User: How does a small helical binder grip a surface that mixes greasy side chains with charges of both signs? The target is a DUF3805 domain-containing protein from Reichenbachiellaceae, and the binder has 67 residues.

Target: MIQKLFNFFKRPLKSEPIEYFTFPTGKSRIIFPRNWKMYAHKKGESTFTFFNKELDGILYASELTNKNPEYQYTRNKSLEINSENSPKLVNISKHGAVVYCKSDESANVTYKHFEIGLNQTLLQFTWMTPYPNDEKLNKEIELILGSAEIG

Starting binder: MLEELLARLEKLKAEQKRAEEEFKEFRKSGDDDAKFFKGFVARYKYIESEVDEFLALIEKEEEKEEE

Predicted structure:
Amino acid sequence: MIQKLFNFFKRPLKSEPIEYFTFPTGKSRIIFPRNWKMYAHKKGESTFTFFNKELDGILYASELTNKNPEYQYTRNKSLEINSENSPKLVNISKHGAVVYCKSDESANVTYKHFEIGLNQTLLQFTWMTPYPNDEKLNKEIELILGSAEIG
Amino acid sequence: MLEELLARLEKLKAEQKRAEEEFKEFRKSGDDDAKFFKGFVARYKYIESEVDEFLALIEKEEEKEEE
């Protein structure tokens, strides 16, 4: 059951190998280990989808830029906005991040949300996986997130 | 607070749009396997509920700022 949900996202959509991904603004980037792919996207889309056939899950990534030049992201903003989801402060490599999870038991998946920001830029990652506590999967995701450069 | 919520809602709506496009691409492939269809519906409904939750947060924030 779980395998089929993630297999259908991989099966009908075109994808390309990815190693270096730069967000459309040109200011932020992430680096993928081997065997990761990015789904094809259309011009103007701001949410990007990545997967590795050997791993059970799909990674979504977005970059938000606050238009107010006086805005300064702090982790407290993420904590306040997501306060009902039991958010936690974690360190991922050099980044201070806010993490929270939401589970969909009907689909047997967990959405692990990661927020990492600097100045006016916020990177949001969502790891959609049936195995939220698998150490191998979590280490792979943290390696990707830890590679982030935030513009 | 309102500016932060509006920016996050814009991102959620972009995720909703992408989920709709992925479903449209699935339909174009000619694949009509009911299990794959249910998977797309489940993902779309999750994102829809996230949008609804953020709209409620924004309404509360707007009411506070109108005082």
């Amino acid at each position: 059951m779980i395998q089929k949900l993630f297999n259908f996202f991989k099966r009908p959509l075109k994808s390309e190998p990815i190693e270096y991904f730069t967000f459309p603004t040109g200011k932020s980037r992430i680096i993928f280990p081997r065997n990761w792919k990015m789904y094809a996207h259309k011009k103007g889309e701001s949410t990007f989808t990545f997967f590795n056939k050997e791993l059970d899950g799909i990674l979504y990534a977005s970059e938000l830029t606050n238009k107010n030049p006086e805005y300064q992201y702090t982790r407290n903003k993420s904590l306040e906005i997501n306060s009902e989801n039991s958010p936690k402060l974690v360190n991922i490599s050099k980044h201070g991040a806010v993490v929270y999870c939401k589970s969909d038991e009907s689909a047997n998946v967990t959405y692990k949300h990661f927020e990492i920001g600097l100045n006016q830029t916020l990177l949001q990652f969502t790891w959609m996986t049936p195995y939220p506590n698998d150490e191998k999967l979590n280490k792979e995701i943290e390696l990707i997130l830890g590679s982030a450069e935030i513009g | 607070m309102l500016e932060e919520l509006l920016a996050r809602l814009e991102k959620l709506k972009a995720e909703q749009k992408r989920a709709e496009e992925e479903f449209k691409e699935f339909r174009k492939s000619g694949d009509d396997d009911a299990k794959f269809f249910k998977g797309f519906v489940a993902r779309y409904k999750y994102i829809e509920s996230e949008v609804d939750e953020f709209l409620a947060l924004i309404e509360k924030e707007e009411e506070k700022e109108e005082e």

Model: It has to cover nonpolar groups, such as the target's Phe8 and Ile81, while giving partners to charged ones, such as its Lys102 and Glu115. All structures and binding outcomes here are computer predictions from a model's assessment of the interface, not measurements.

User: The first round is p.Arg43Phe. In the binder's second helix, Arg43 lies against target Tyr60 and hydrogen-bonds to it. What happens?

Model: Predicted binding is much weaker, with no reliable placement of the binder. A rigid ring probably cannot replace arginine's flexible stem and polar tip.

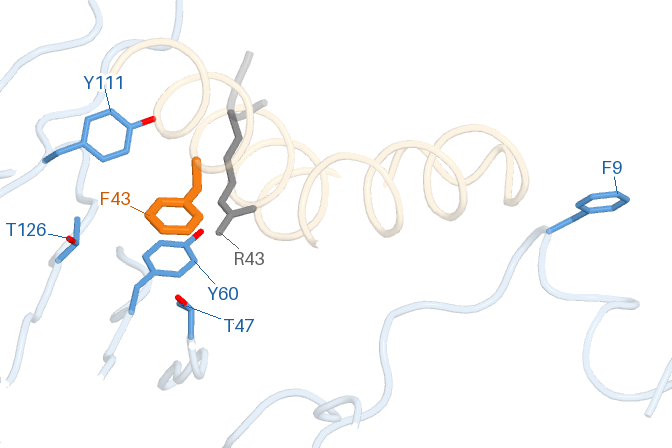
p.Arg43Phe near target Tyr60 and Tyr111, with the old side chain gray, the new one orange and target residues blue. Only one of the repeated predictions is pictured each time, with dashes for its possible hydrogen bonds; the discussion ignores those that don't recur across predictions.

User: What about p.Tyr46Glu? Tyr46, on the same helix, touches target Lys102 and Tyr111 and hydrogen-bonds to His113.

Model: This also gives far weaker predicted binding and an uncertain pose. In this design, glutamate apparently cannot make up for the ring's packing.

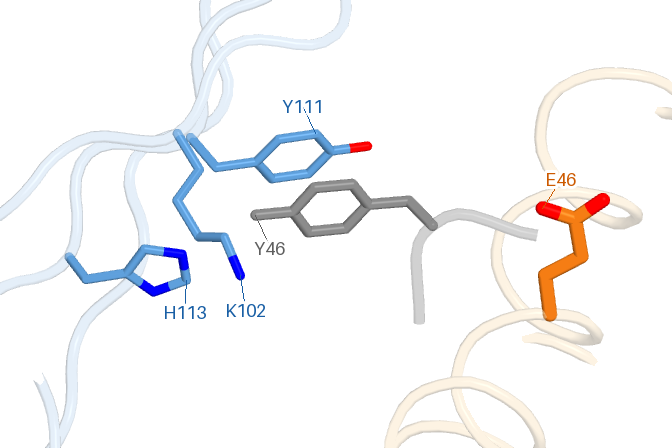
p.Tyr46Glu overlaid on the earlier pose, near target Lys102, Tyr111 and His113.

User: Next come p.Ala14Ile, p.Arg43Lys and p.Glu50Ser. Ala14 grazes target Ser46, Arg43 bonds to target Tyr60, and Glu50 forms a salt bridge with target Lys102.

Model: Predicted binding weakens sharply, and the docking is unreliable. Losing the salt bridge may matter, but the mutations cannot be judged separately.

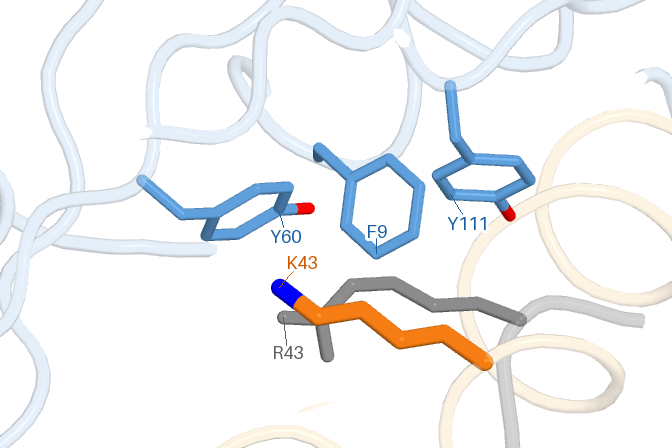
p.Arg43Lys overlaid on the earlier pose, near target Tyr60 and Tyr111.

User: And p.Phe26Thr, in the first helix? Phe26 has no lasting contact with the target.

Model: Binding is predicted to be much weaker, with no dependable pose. Target contacts do not explain this; the ring may support the binder's own fold.

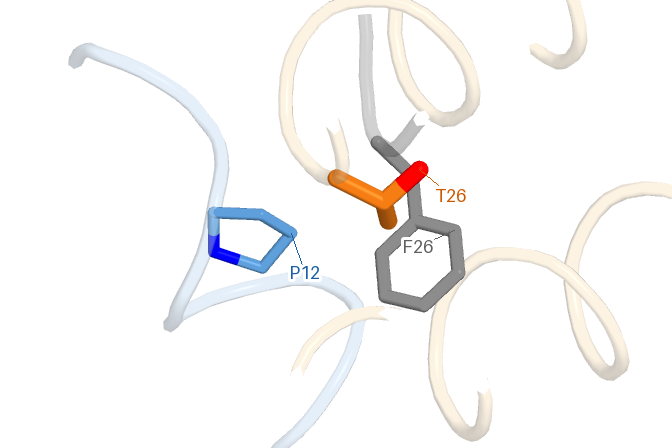
p.Phe26Thr overlaid on the earlier pose, near target Pro12.

User: What does p.Glu53Arg do? Glu53, in the second helix, forms a salt bridge with target Lys102.

Model: Predicted binding is stronger, making this the best design so far. Arg53 hydrogen-bonds to target Asn82 and the backbone of Ile81, while binder Ala42 gains a backbone hydrogen bond to target Tyr111. These bonds seem to outweigh placing a positive charge near Lys102.

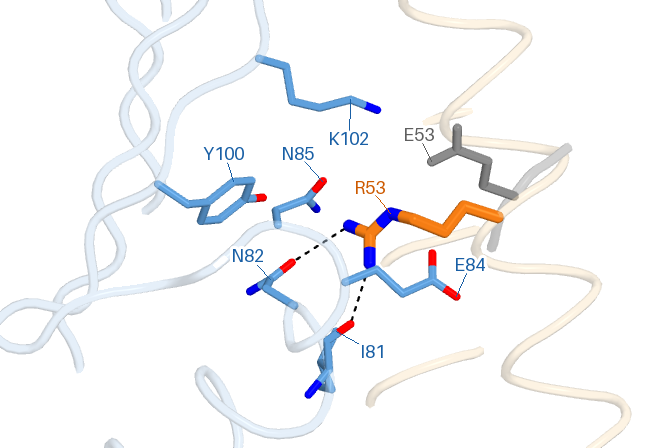
p.Glu53Arg near target Ile81, Asn82 and Lys102.

User: Keeping Arg53, what about p.Arg8Lys, p.Glu15Ser and p.Lys38Leu? Arg8 touches target Ile81 and pairs with Glu115, Glu15 hydrogen-bonds to target Thr47, and Lys38 rests on target Phe8.

Model: The result is much weaker predicted binding, without a trustworthy pose. Each mutation shortens a contacting side chain, so any could contribute.

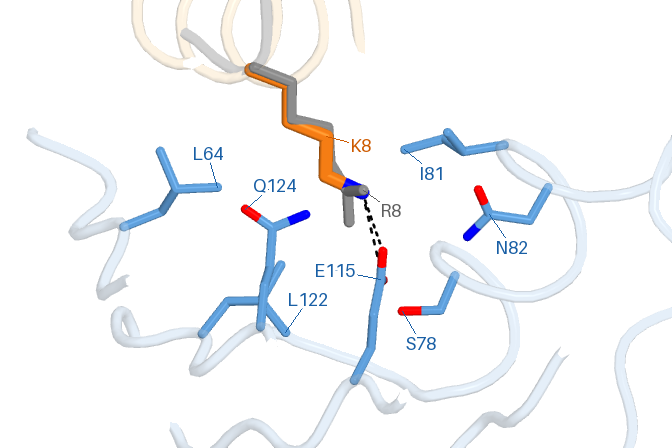
p.Arg8Lys near target Ile81 and Glu115.

User: Now take p.Glu4Arg, p.Lys38Arg and p.Glu50Lys. Glu4 hydrogen-bonds to target Tyr71 and touches Ile81, Lys38 meets target Phe8, and Glu50 pairs with target Lys102.

Model: Predicted binding is far weaker, and the binder's position is unresolved. Repulsion between the new lysine and target Lys102 is plausible, though this round cannot isolate it.

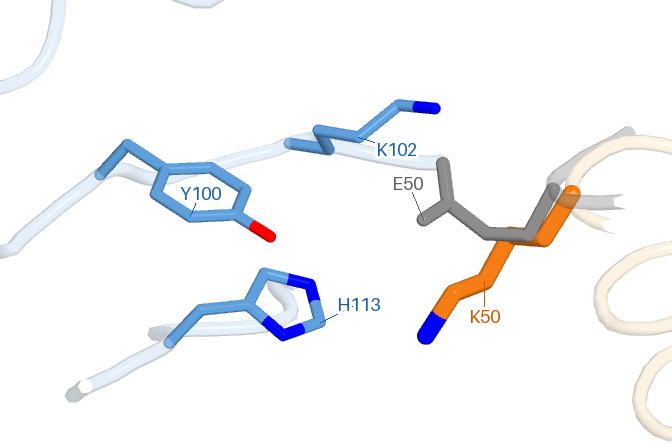
p.Glu50Lys overlaid on the earlier pose, near target Tyr100 and Lys102.

User: How does p.Arg8Ile fare? Arg8, in the first helix, contacts target Ile81 and Glu115.

Model: It makes predicted binding much weaker and leaves no credible pose. Isoleucine is greasy like Ile81 but cannot form the salt bridge to Glu115, a likely cost.

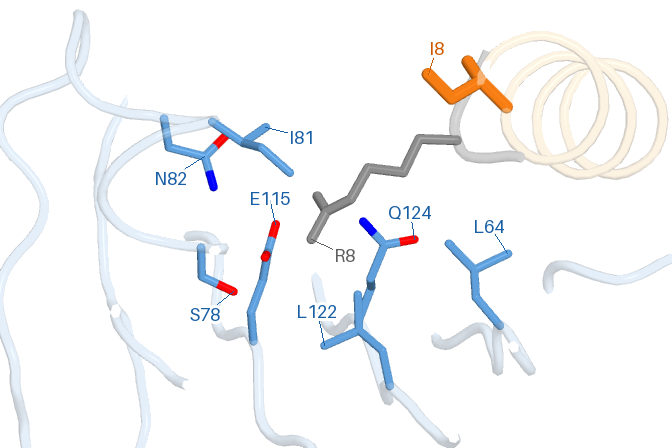
p.Arg8Ile overlaid on the earlier pose, near target Ile81 and Glu115.

User: And p.Leu57Phe? Leu57, in the second helix, sits against target Ile81.

Model: Far weaker binding is predicted, with the docking in doubt. Several binder side chains surround Ile81, so a ring may crowd them.

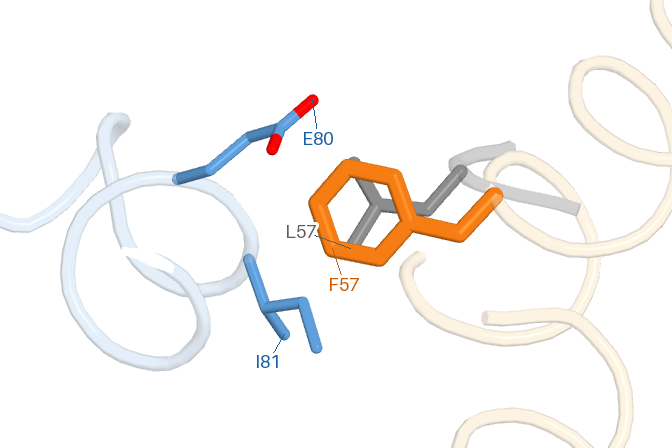
p.Leu57Phe near target Glu80 and Ile81.

User: Here is p.Tyr46Glu again, now alongside Arg53. Tyr46 touches target Tyr111 and His113, hydrogen-bonding to the latter.

Model: This time predicted binding is stronger, and the variant becomes the best design so far. Glu46 forms a salt bridge with target Lys102 and keeps the Tyr111 contact and His113 bond. Binder Glu50 gains a hydrogen bond to target Tyr100.

Only position 53 differs from the earlier attempt. With glutamates at 50 and 53, another may have overloaded the patch with negative charge, whereas Arg53 could balance it.

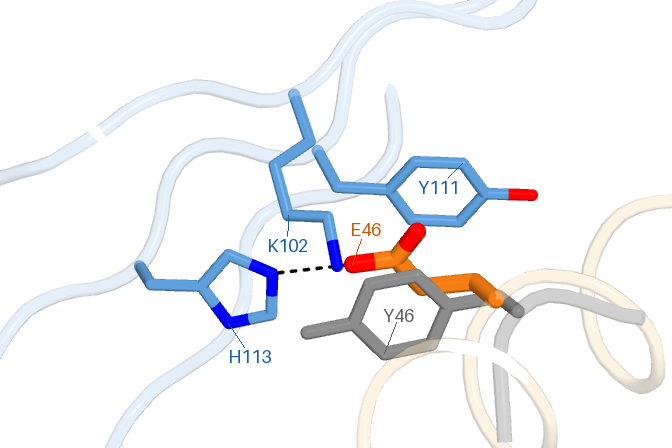
p.Tyr46Glu near target Lys102, Tyr111 and His113.

User: With Glu46 kept, what about p.Ala34Asp, p.Gly39Ile and p.Arg43Phe? Ala34 makes no regular contact, Gly39 skims target Phe8 and Met128, and Arg43 lies on target Tyr60 and Met128.

Model: Predicted binding is much weaker. Asp34 finds no partner, Ile39 meets target Ile2 and Leu5, and Phe43 adds target Phe6 and Tyr111. However, the binder shifts, losing contacts with target Asn7, Arg11 and Ser62. The added bulk may displace it.

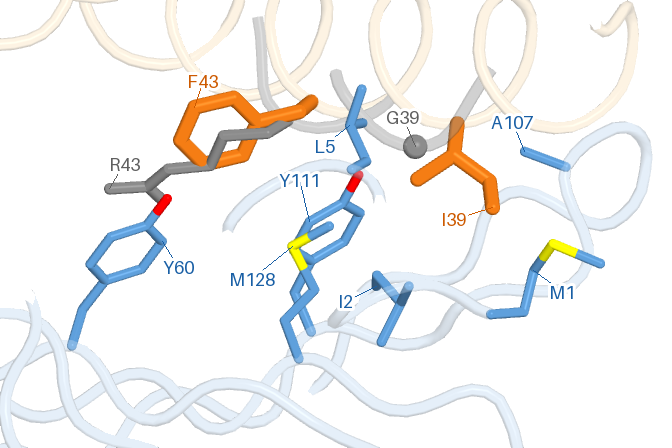
p.Arg43Phe and p.Gly39Ile near target Ile2, Leu5, Tyr60 and Met128.

User: And p.Arg43Phe alone, replacing that arginine on target Tyr60 and Met128?

Model: Again, predicted binding is far weaker. The ring keeps both contacts and adds target Tyr111, but the binder moves, pulling its Lys35 and Phe36 off target Asn7, Arg11 and Pro12. Local packing seems to come at the expense of overall fit.

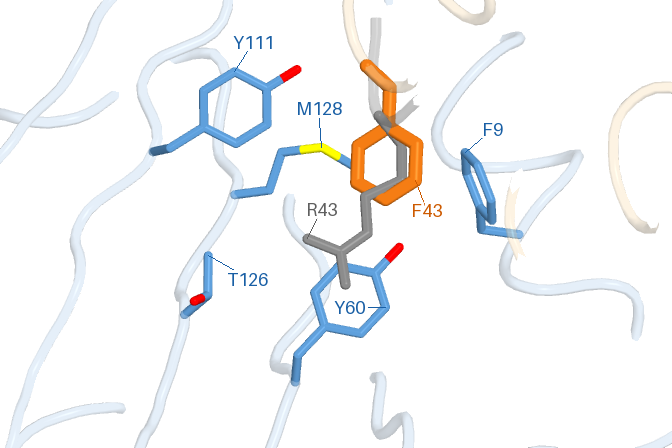
p.Arg43Phe near target Tyr60, Tyr111 and Met128.

User: What of p.Arg8Lys by itself? Arg8 still touches target Ile81 and pairs with Glu115.

Model: Even this conservative swap leaves predicted binding much weaker. Lys8 keeps the salt bridge but rests on target Leu64 instead of Ile81, and contacts with target Asn7 and Pro12 disappear elsewhere. Arginine's reach and flat tip appear to matter as well as its charge.

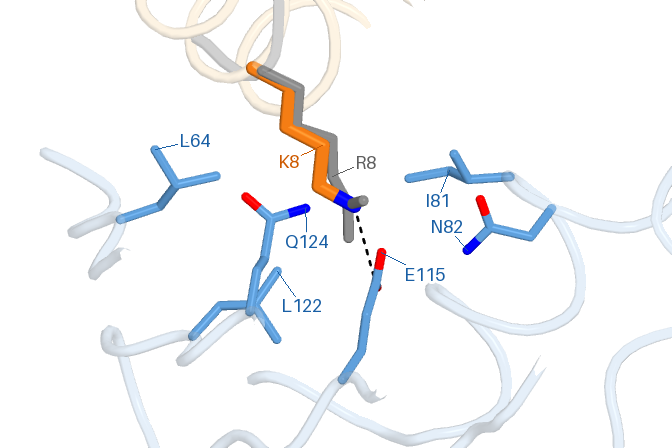
p.Arg8Lys near target Leu64, Ile81 and Glu115.

User: Next are p.Ala7Leu, p.Lys11Glu and p.Glu15Gln, all in the first helix. Ala7 brushes target Leu64. Lys11 touches that leucine and hydrogen-bonds to target Ser62 and Gln124, while Glu15 bonds to target Thr47.

Model: Together they give stronger predicted binding and are carried forward. Leu7 nestles against target Leu64 and Asn66, Glu11 hydrogen-bonds to target Ser46 and Ser62, and Gln15 bonds to Ser62 while still touching Thr47. Binder Glu22 gains a bond to target Thr49, though Lys38 leaves target Phe8. Fuller packing and better-matched polar groups may both help, but no single mutation can be credited.

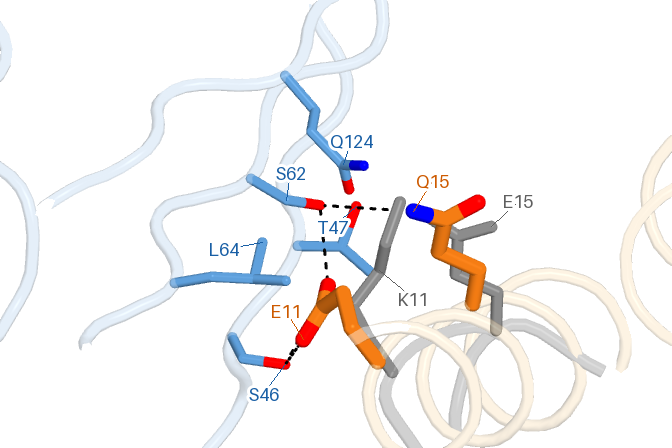
p.Lys11Glu and p.Glu15Gln near target Ser46, Thr47 and Ser62.

User: What about p.Glu65Leu? Glu65, near the binder's end, has no persistent target contact.

Model: Predicted binding is essentially unchanged, so Glu65 stays. Leucine finds no partner either, presumably because the position is away from the interface.

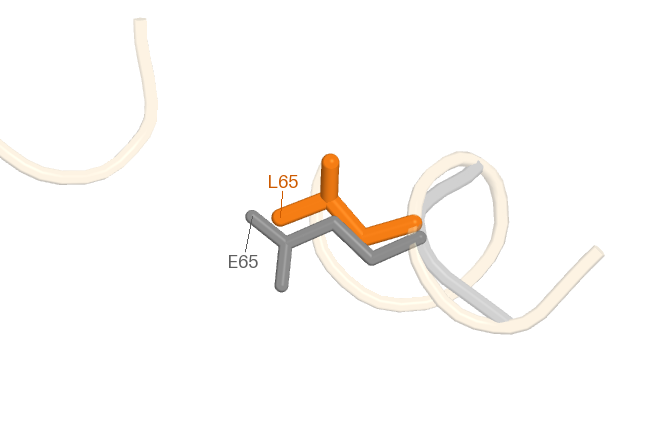
p.Glu65Leu, with no target residue close enough to draw.

User: How does p.Arg43Phe do in this design? Arg43 lies on target Tyr60 and Met128, with a backbone hydrogen bond to Tyr111.

Model: Predicted binding is weaker, though less drastically than before. Phe43 keeps the packing but loses the backbone bond. Binder Glu22 loses its bond to target Thr49, and binder Glu21 nears the like-charged target Glu45. The ring probably still disturbs how the helices sit.

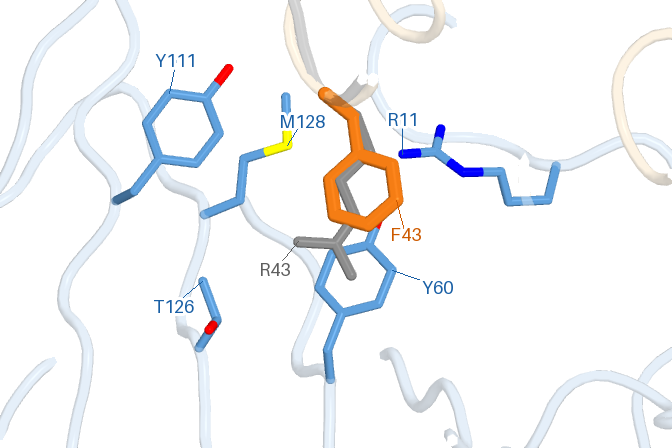
p.Arg43Phe near target Tyr60, Tyr111 and Met128.

User: And p.Arg43Gly, removing the side chain that meets target Tyr60 and Met128?

Model: Much weaker binding is predicted. Gly43 hardly reaches target Tyr60 or Tyr111, and the binder slides, separating its Met1 from target Ile81 and its Glu4 from target Tyr71. Glycine likely leaves a gap and may loosen the helix.

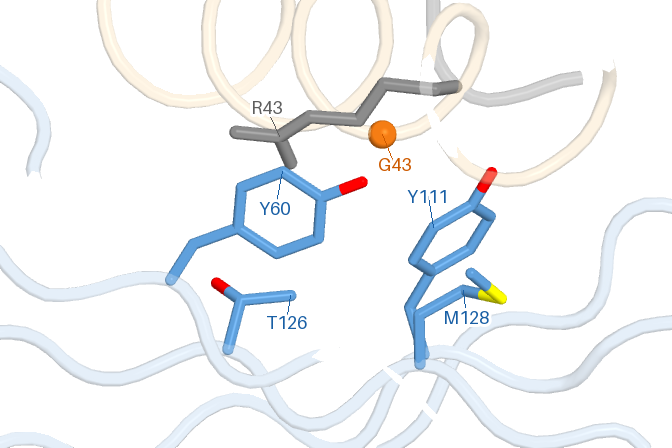
p.Arg43Gly near target Tyr60, Tyr111 and Met128.

User: What happens with p.Glu50Leu? Glu50 hydrogen-bonds to target Tyr100 and pairs with Lys102.

Model: Predicted binding becomes far weaker, with no convincing pose. Leucine can make neither interaction, which suggests a need for the carboxylate and fits the rounds involving serine and lysine here.

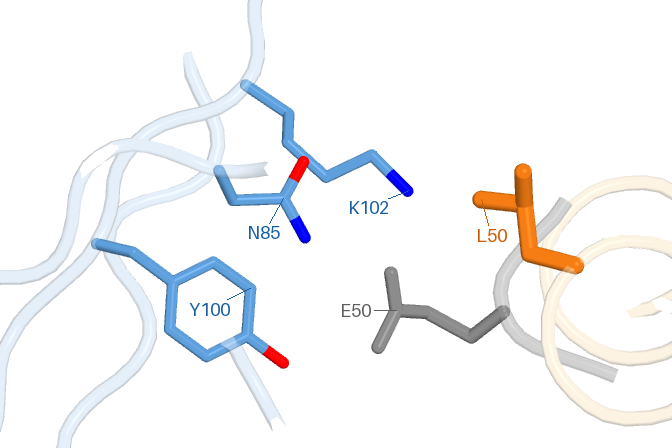
p.Glu50Leu overlaid on the earlier pose, near target Tyr100 and Lys102.

User: Which design is best overall?

Model: The one combining p.Glu53Arg, p.Tyr46Glu, p.Ala7Leu, p.Lys11Glu and p.Glu15Gln. Its predicted binding is much stronger than the starting binder's, and its interface is modelled with confidence.

Final binder: MLEELLLRLEELKAQQKRAEEEFKEFRKSGDDDAKFFKGFVARYKEIESEVDRFLALIEKEEEKEEE

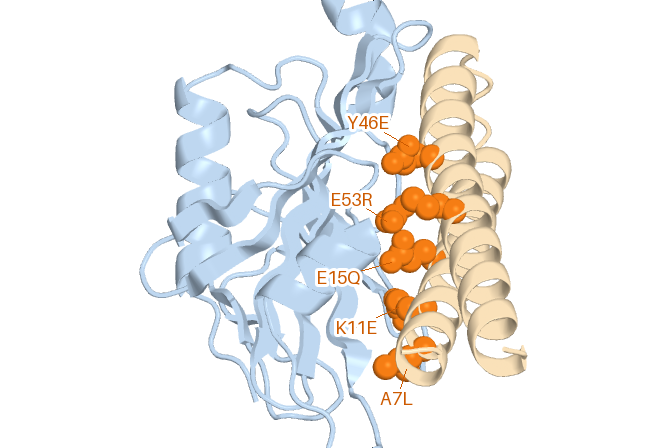
The final complex, with the target pale blue, the binder pale orange and side chains that differ from the start as orange spheres.

User: So what does this target want from a binder?

Model: The predictions favor arginine at binder position 8, spanning target Ile81 and Glu115, and at 43, lying on target Tyr60 and Met128. Around target Lys102 they favor Glu50 and, once Arg53 is present to bond with target Asn82, Glu46. As a group, binder Leu7, Glu11 and Gln15 suit the surface around target Leu64 and Ser62. Binder Leu5, Phe54 and Leu57 cover target Ile81, while binder Phe36 covers target Phe8.

In the binder, the predictions argue against lysine or isoleucine at 8, phenylalanine or glycine at 43, phenylalanine at 57, losing the acid at 50, and having glutamates at 46, 50 and 53 together. They also favor keeping Phe26, even though it makes no lasting contact with the target.